# Nanobody variants against the PUA domain of a tRNA pseudouridine synthase

The target was the PUA domain of the probable tRNA pseudouridine synthase B from Picrophilus torridus.

Target sequence: YPKVIVKETALKNIAHGSDIYPAGIHAITGSPKKGDVVAVYTEKNELVATGTMMVNADEIYDLKVIDIDNVLI

Starting nanobody, numbered sequentially along the chain: DVQLVESGGGLVQPGGSLRLSCAASGFTSSIPRESWFRQAPGKEREFIGAINLRDGRIYYADSEKGRFTISRDNSKNTLYLQMNSLRPEDTAVYYCAAYVTDPGNPDEYIQYWGQGTLVTVSS

Backbone model:
């Protein structure tokens, strides 16, 4: 799956099943499109969730970026 | 080293104005987008607006009602946020961000953040 790397400050929200907004994103690889499944990692390369892209990786502004499917922490 | 440095925050009375600056340095690749965010105490970080540097278009959050204006001085590599008619609920730490592509891997996006500048609106 394409990787989405989140900031450490977003981990609490992800653990509670909260979706990912632009402020929580550190990096995205593989240029995922809307509807693609992505693997969500910490900056320490720890897999913490899977989710679905709600926008294309090149169109991230203010909307929800990732709808969390499975929390793994 | 890549840096974004915000400045211009401070204490202002309701109804006042401030202009925030975000100086970018150390970027070796193009920056397709620069943004302003804010985070009020006890709240999540909130998007204010962005400029797409590829086409020059400026986007504001749907909740923004025209009191804030984004501009950029390309010769100084500096992003601005003009804030007018300030209210106590605008009190927050204001952050700039840059969403950058890797020139060797254009499918890779990295978001960089400044350290923030505090704006306090209080009578």
């Amino acid at each position: 799956y394409p990787k989405v790397i989140v900031k450490e400050t977003a981990l609490k929200n992800i653990a509670h099943g909260s979706d990912i907004y632009p402020a929580g994103i550190h990096a995205i690889t593989g240029s995922p499109k809307k509807g693609d499944v992505v693997a969500v990692y910490t900056e320490k390369n720890e897999l913490v969730a899977t989710g679905t892209m709600m926008v294309n990786a090149d169109e991230i502004y203010d909307l929800k970026v990732i709808d969390i499917d499975n929390v793994l922490i | 080293d890549v840096q974004l440095v915000e400045s211009g925050g401070g204490l202002v009375q309701p109804g006042g104005s401030l202009r925030l600056s975000c100086a970018a340095s150390g970027f070796t690749s193009s920056i397709p987008r620069e943004s302003w965010f804010r985070q009020a105490p006890g709240k999540e970080r909130e998007f204010i607006g962005a400029i797409n540097l590829r086409d020059g278009r400026i986007y504001y959050a749907d909740s923004e009602k025209g009191r804030f204006t984004i501009s950029r001085d390309n010769s100084k590599n500096t992003l601005y946020l003009q804030m007018n008619s300030l209210r106590p609920e605008d009190t927050a730490v204001y952050y700039c961000a840059a969403y950058v592509t890797d020139p060797g891997n254009p499918d890779e996006y990295i978001q960089y953040w400044g350290q923030g500048t505090l704006v306090t609106v209080s009578s």

All structures and outcomes described here came from computational predictions of the interface, not from measurement.

## CDR3 and the CDR1 loop

In the first round, Y109F increased predicted affinity and became the running best. This CDR3 residue kept its backbone hydrogen bond with target I28 and its packing against A57 and D58, and as phenylalanine it also touched target S31. Removing the hydroxyl may have let the ring settle more closely against these loops.

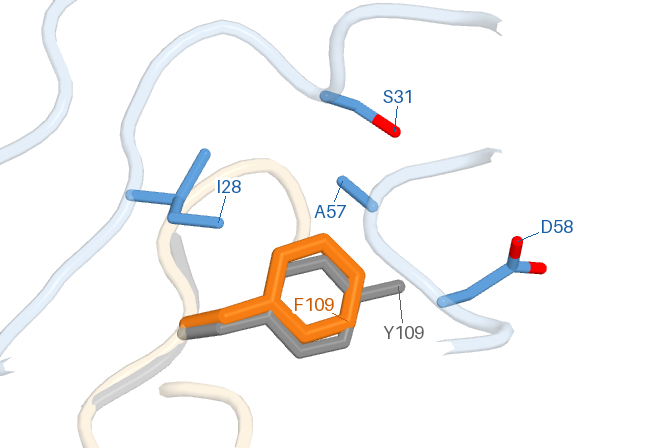
Y109F beside target I28, S31, A57 and D58, with the old side chain gray, the new one orange and target residues blue. Throughout, dashed lines are the polar contacts of just the one model drawn; some don't hold up in repeat predictions, and the text doesn't count them.

P32I, in CDR1, was also predicted to be beneficial and was retained. Neither proline nor isoleucine touched the target consistently in this comparison, so the contacts did not explain the gain.

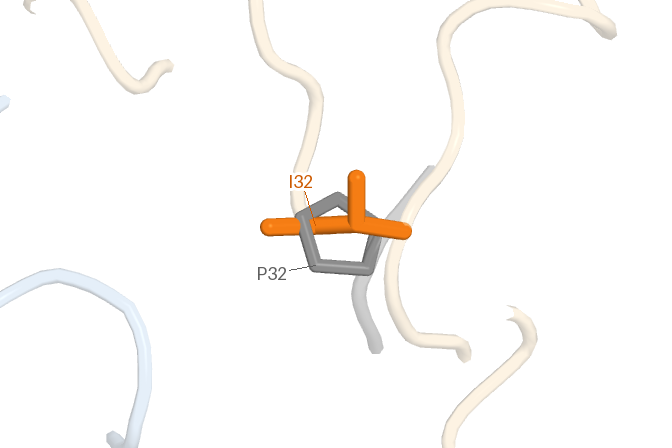
P32I, with no target residue near enough to be drawn.

## The target loop from A57 to Y61

With R33V, computed binding went down sharply, and the substitution was discarded. The CDR1 arginine had hydrogen-bonded to the backbone of target D58 and I60 while lying against E59, I60 and Y61. The variant could not be placed reliably on the target. Valine was perhaps too short to repay the lost hydrogen bonds through packing.

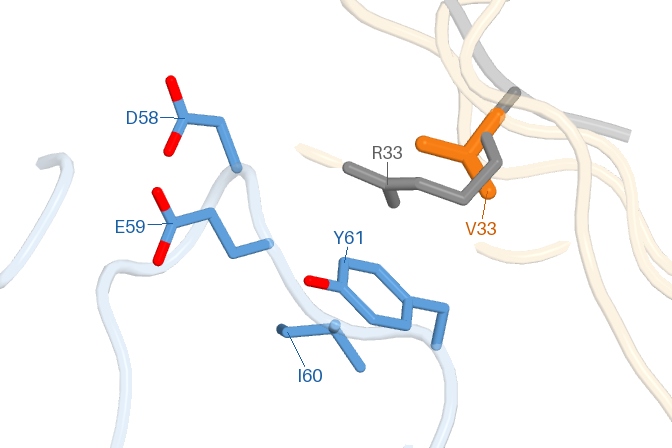
R33V beside target D58, E59, I60 and Y61.

N52V scored below the running best and was not kept. In CDR2, a hydrogen bond to target Y61 gave way to nonpolar contact, and binder A50 lost its own contact with that tyrosine. The small valine apparently offered too little in exchange.

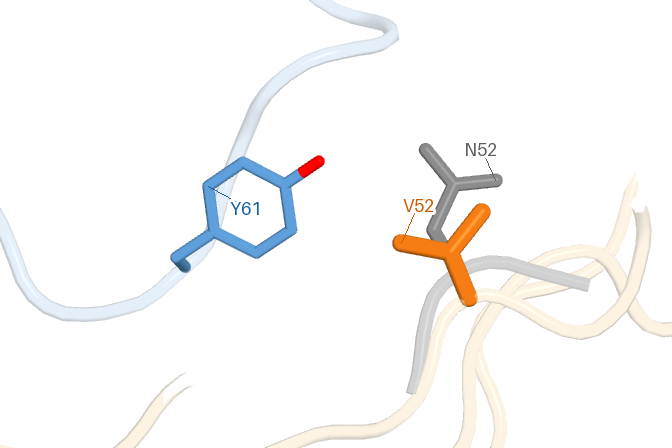
N52V beside target Y61.

Predicted affinity increased with T101R, which was carried forward. The CDR3 threonine had made no persistent contact, whereas arginine formed a salt bridge with target D58. Its length and positive charge plausibly brought this acidic loop within reach.

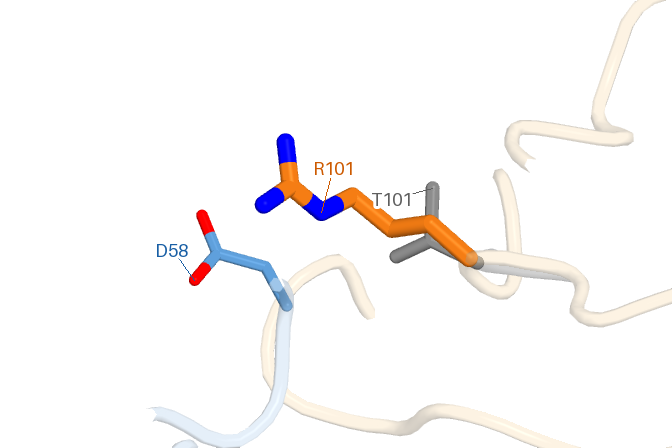
T101R beside target D58.

Y99Q was predicted to be strongly deleterious, and tyrosine stayed. This CDR3 residue had hydrogen-bonded to the backbone of target A57 and rested against A57 and I60. The variant yielded no dependable model of the complex. Glutamine can also form hydrogen bonds, so the reach and broad surface of the ring probably mattered.

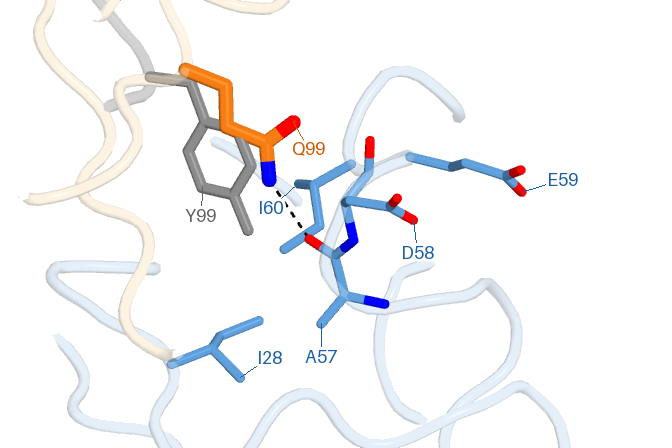
Y99Q beside target I28, A57, D58, E59 and I60.

## CDR3 along the target segment from P22 to S31

E108T+Q111F left predicted affinity essentially unchanged, and the pair was not adopted. Binder E108 had leaned on target T29, whereas threonine only grazed I28 and T29. At binder position 111, phenylalanine kept the backbone pairing with target H26 but replaced hydrogen bonds to the P22 and I25 backbone with packing against P22, I25 and I60. Binder F37 lost contact with target A23, and binder R101 lost its salt bridge. Gains and losses may have cancelled.

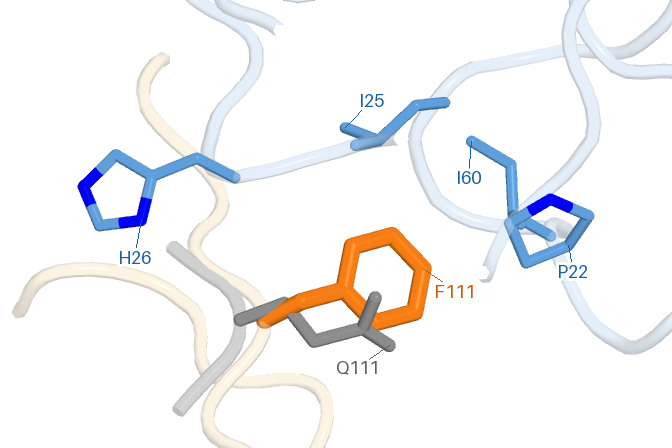
Q111F beside target P22, I25, H26 and I60.

Computed binding went down with D107R, so aspartate remained. Arginine preserved the backbone pairing with target G30 and S31 and even added hydrogen bonds there, but packing on S31 disappeared, as did the bridge from binder R101 to target D58. Another positive charge in CDR3 may have displaced R101.

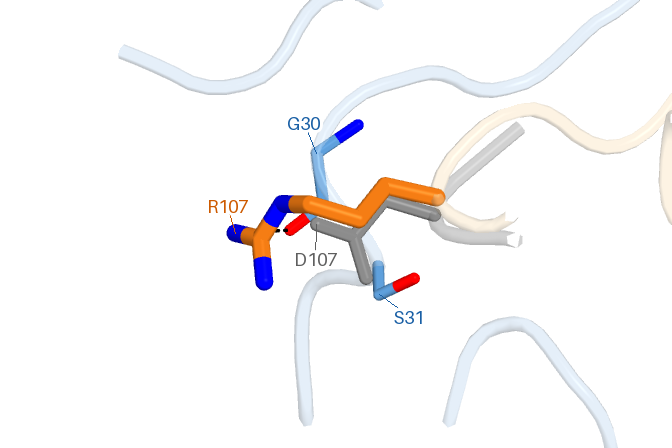
D107R beside target G30 and S31.

Q111Y gave a lower predicted affinity and was set aside. Like phenylalanine, tyrosine lay against target P22, I25 and I60 and kept the H26 pairing, while the same binder F37 and R101 contacts were lost. An aromatic ring seemed to offer no net advantage over glutamine, whose amide could bond to the target backbone.

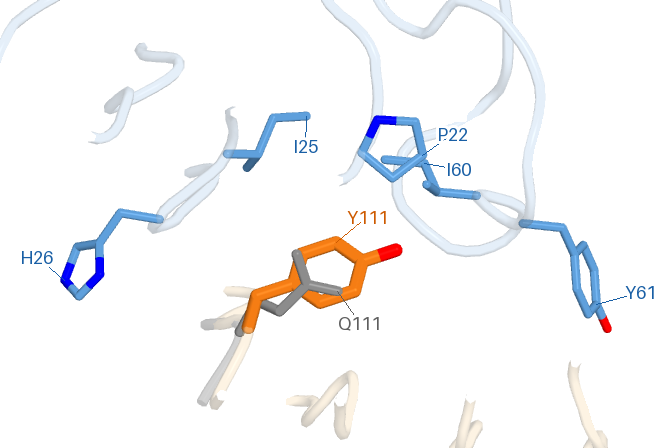
Q111Y beside target P22, I25, H26, I60 and Y61.

## Packing around target A57 and Y61

R33I scored above the running best and replaced it. Isoleucine gave up the hydrogen bond to the target I60 backbone and packed against E59 as well as I60 and Y61. Elsewhere, binder D107 gained a hydrogen bond to target S31, and binder A50 lost contact with target Y61. Given the result with valine, one carbon smaller, sufficient nonpolar reach appeared more important here than charge.

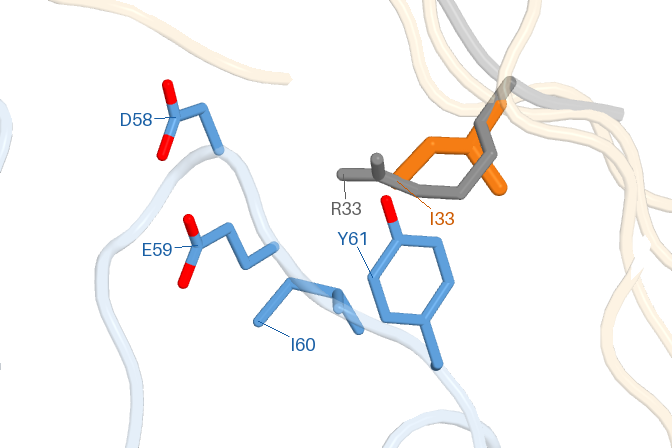
R33I beside target D58, E59, I60 and Y61.

Predicted affinity decreased steeply with F109M, which was rejected. Phenylalanine had sat against target S31, A57 and D58 while its backbone paired with I28, but the methionine variant had no well-defined binding orientation. A flexible hydrophobic chain was apparently a poor substitute for a flat ring.

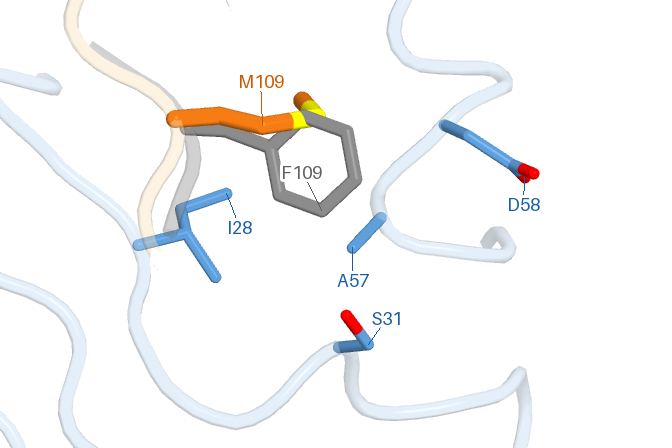
F109M beside target I28, S31, A57 and D58.

F109V likewise scored far below the running best and was dropped. Again the complex could not be modelled with confidence. Valine was probably too small to span the target surface from S31 to D58 that the ring had covered.

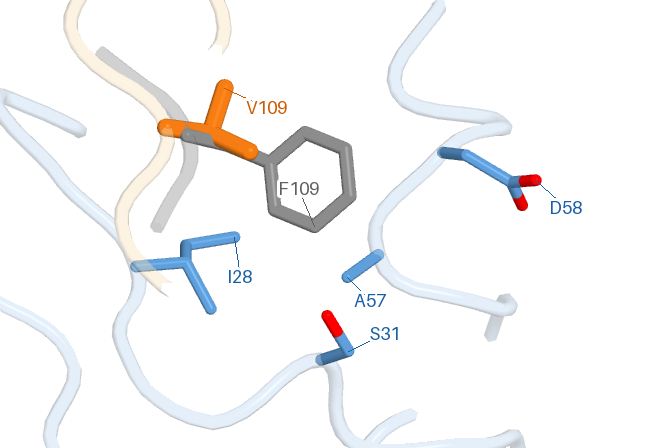
F109V beside target I28, S31, A57 and D58.

## The three CDRs across the target's strand and loops

The combination N52D+Q111F was predicted to be deleterious and was not retained. Aspartate kept the hydrogen bond to target Y61 but lost the packing that asparagine made in the running best. Phenylalanine held the backbone pairing with target H26 and traded glutamine's other hydrogen bonds for contact with I25 and I60. Either that trade or a new negative charge near an acidic loop could have been responsible.

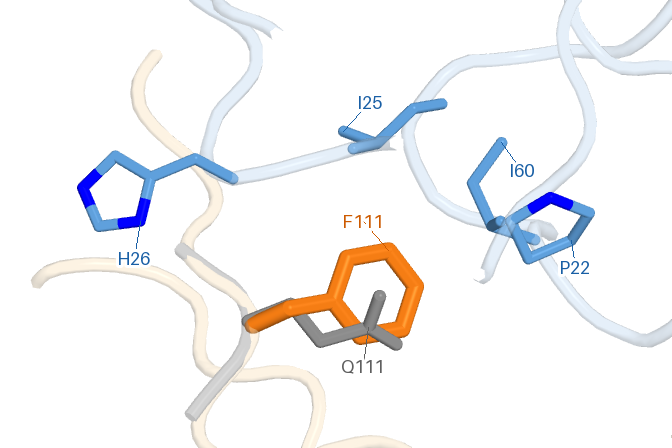
Q111F beside target P22, I25, H26 and I60.

With I33P+Y99M, predicted affinity was much lower, and the running best stood. Binder I33 had covered target E59, I60 and Y61, while binder Y99 had bonded to the target A57 backbone and touched A57, D58 and I60. No reliable complex emerged. Both substitutions altered contacts with the same loop, and their effects could not be separated.

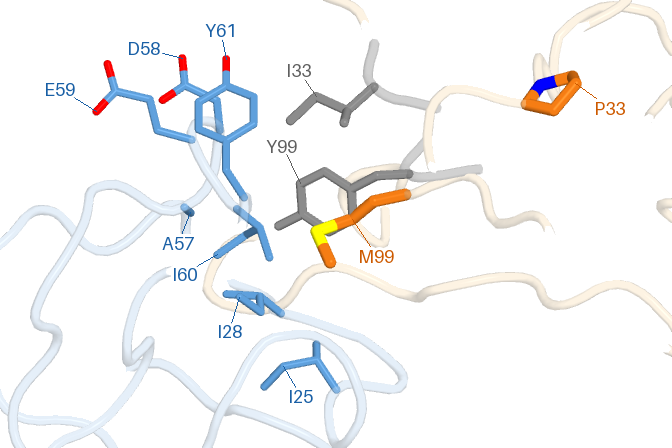
I33P+Y99M laid onto the earlier design's pose, beside target I25, I28, A57, D58, E59, I60 and Y61.

Computed binding went up with N52I+E108T, and both were kept. Isoleucine packed against target Y61 without asparagine's hydrogen bond, and binder A50 regained contact with that ring. Threonine, like glutamate, rested on target T29. A salt bridge from binder R54 to target D58 was lost, along with the added hydrogen bond from binder D107 to target S31. Isoleucine may have enclosed Y61 better than valine had, but neither substitution was tested alone.

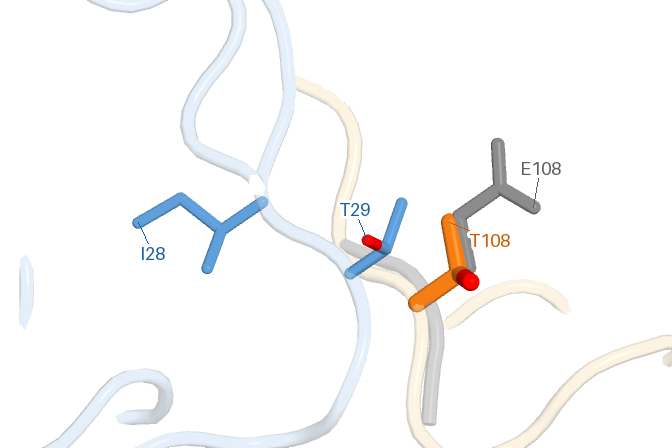
E108T beside target I28 and T29.

F109K+I110Y caused a large decrease in predicted affinity and was discarded. Binder F109 had been well packed, whereas binder I110 had only brushed target H26 and A27. The variant could not be positioned with any certainty. Loss of the ring at 109 was a likely cause, given the methionine and valine results, although I110Y may have contributed.

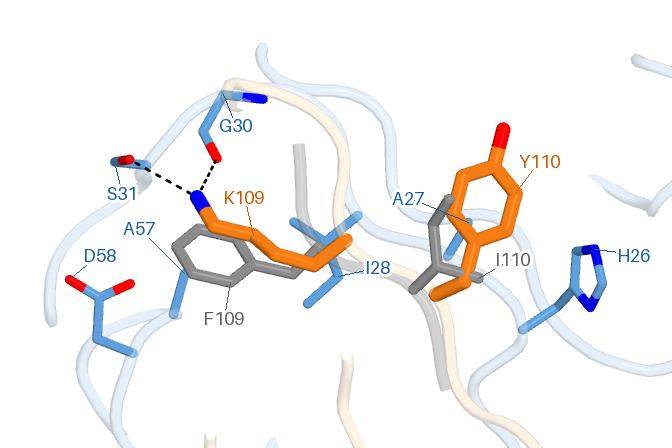
F109K+I110Y beside target H26, A27, I28, G30, S31, A57 and D58.

## The interface as a whole

The best design carried P32I+R33I+N52I+T101R+E108T+Y109F. Its predicted affinity was far higher than that of the start, and its interface was modelled with confidence.

Final sequence: DVQLVESGGGLVQPGGSLRLSCAASGFTSSIIIESWFRQAPGKEREFIGAIILRDGRIYYADSEKGRFTISRDNSKNTLYLQMNSLRPEDTAVYYCAAYVRDPGNPDTFIQYWGQGTLVTVSS

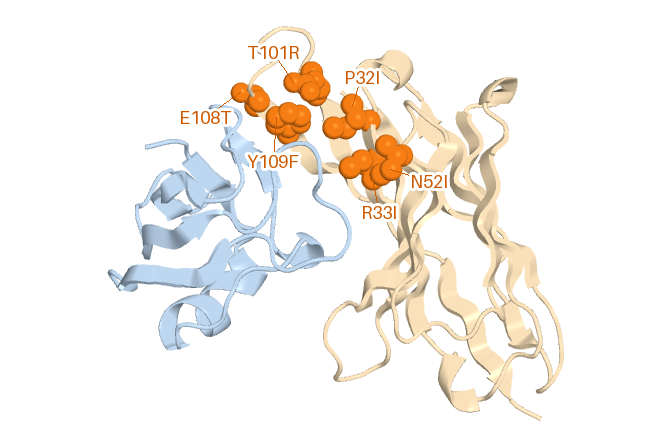
The final complex, with the target pale blue, the binder pale orange and side chains that differ from the start as orange spheres.

The predictions favored a CDR3 that paired its backbone with target H26, I28, G30 and S31 and presented two aromatic residues, Y99 and F109, to the surface around target A57. Glutamine at binder position 111 and aspartate at 107 were worth keeping. Isoleucine was preferred at 32, where it ultimately touched target D58, and arginine at 101, although its salt bridge was not among the final contacts.

Around target Y61, the models favored a nonpolar enclosure formed by binder I33, F47, A50, Y59 and I52, the last tested only alongside T108. They argued against valine at binder positions 33 or 52, arginine at 107 and tyrosine at 111, and most consistently against removing the ring at 99 or 109.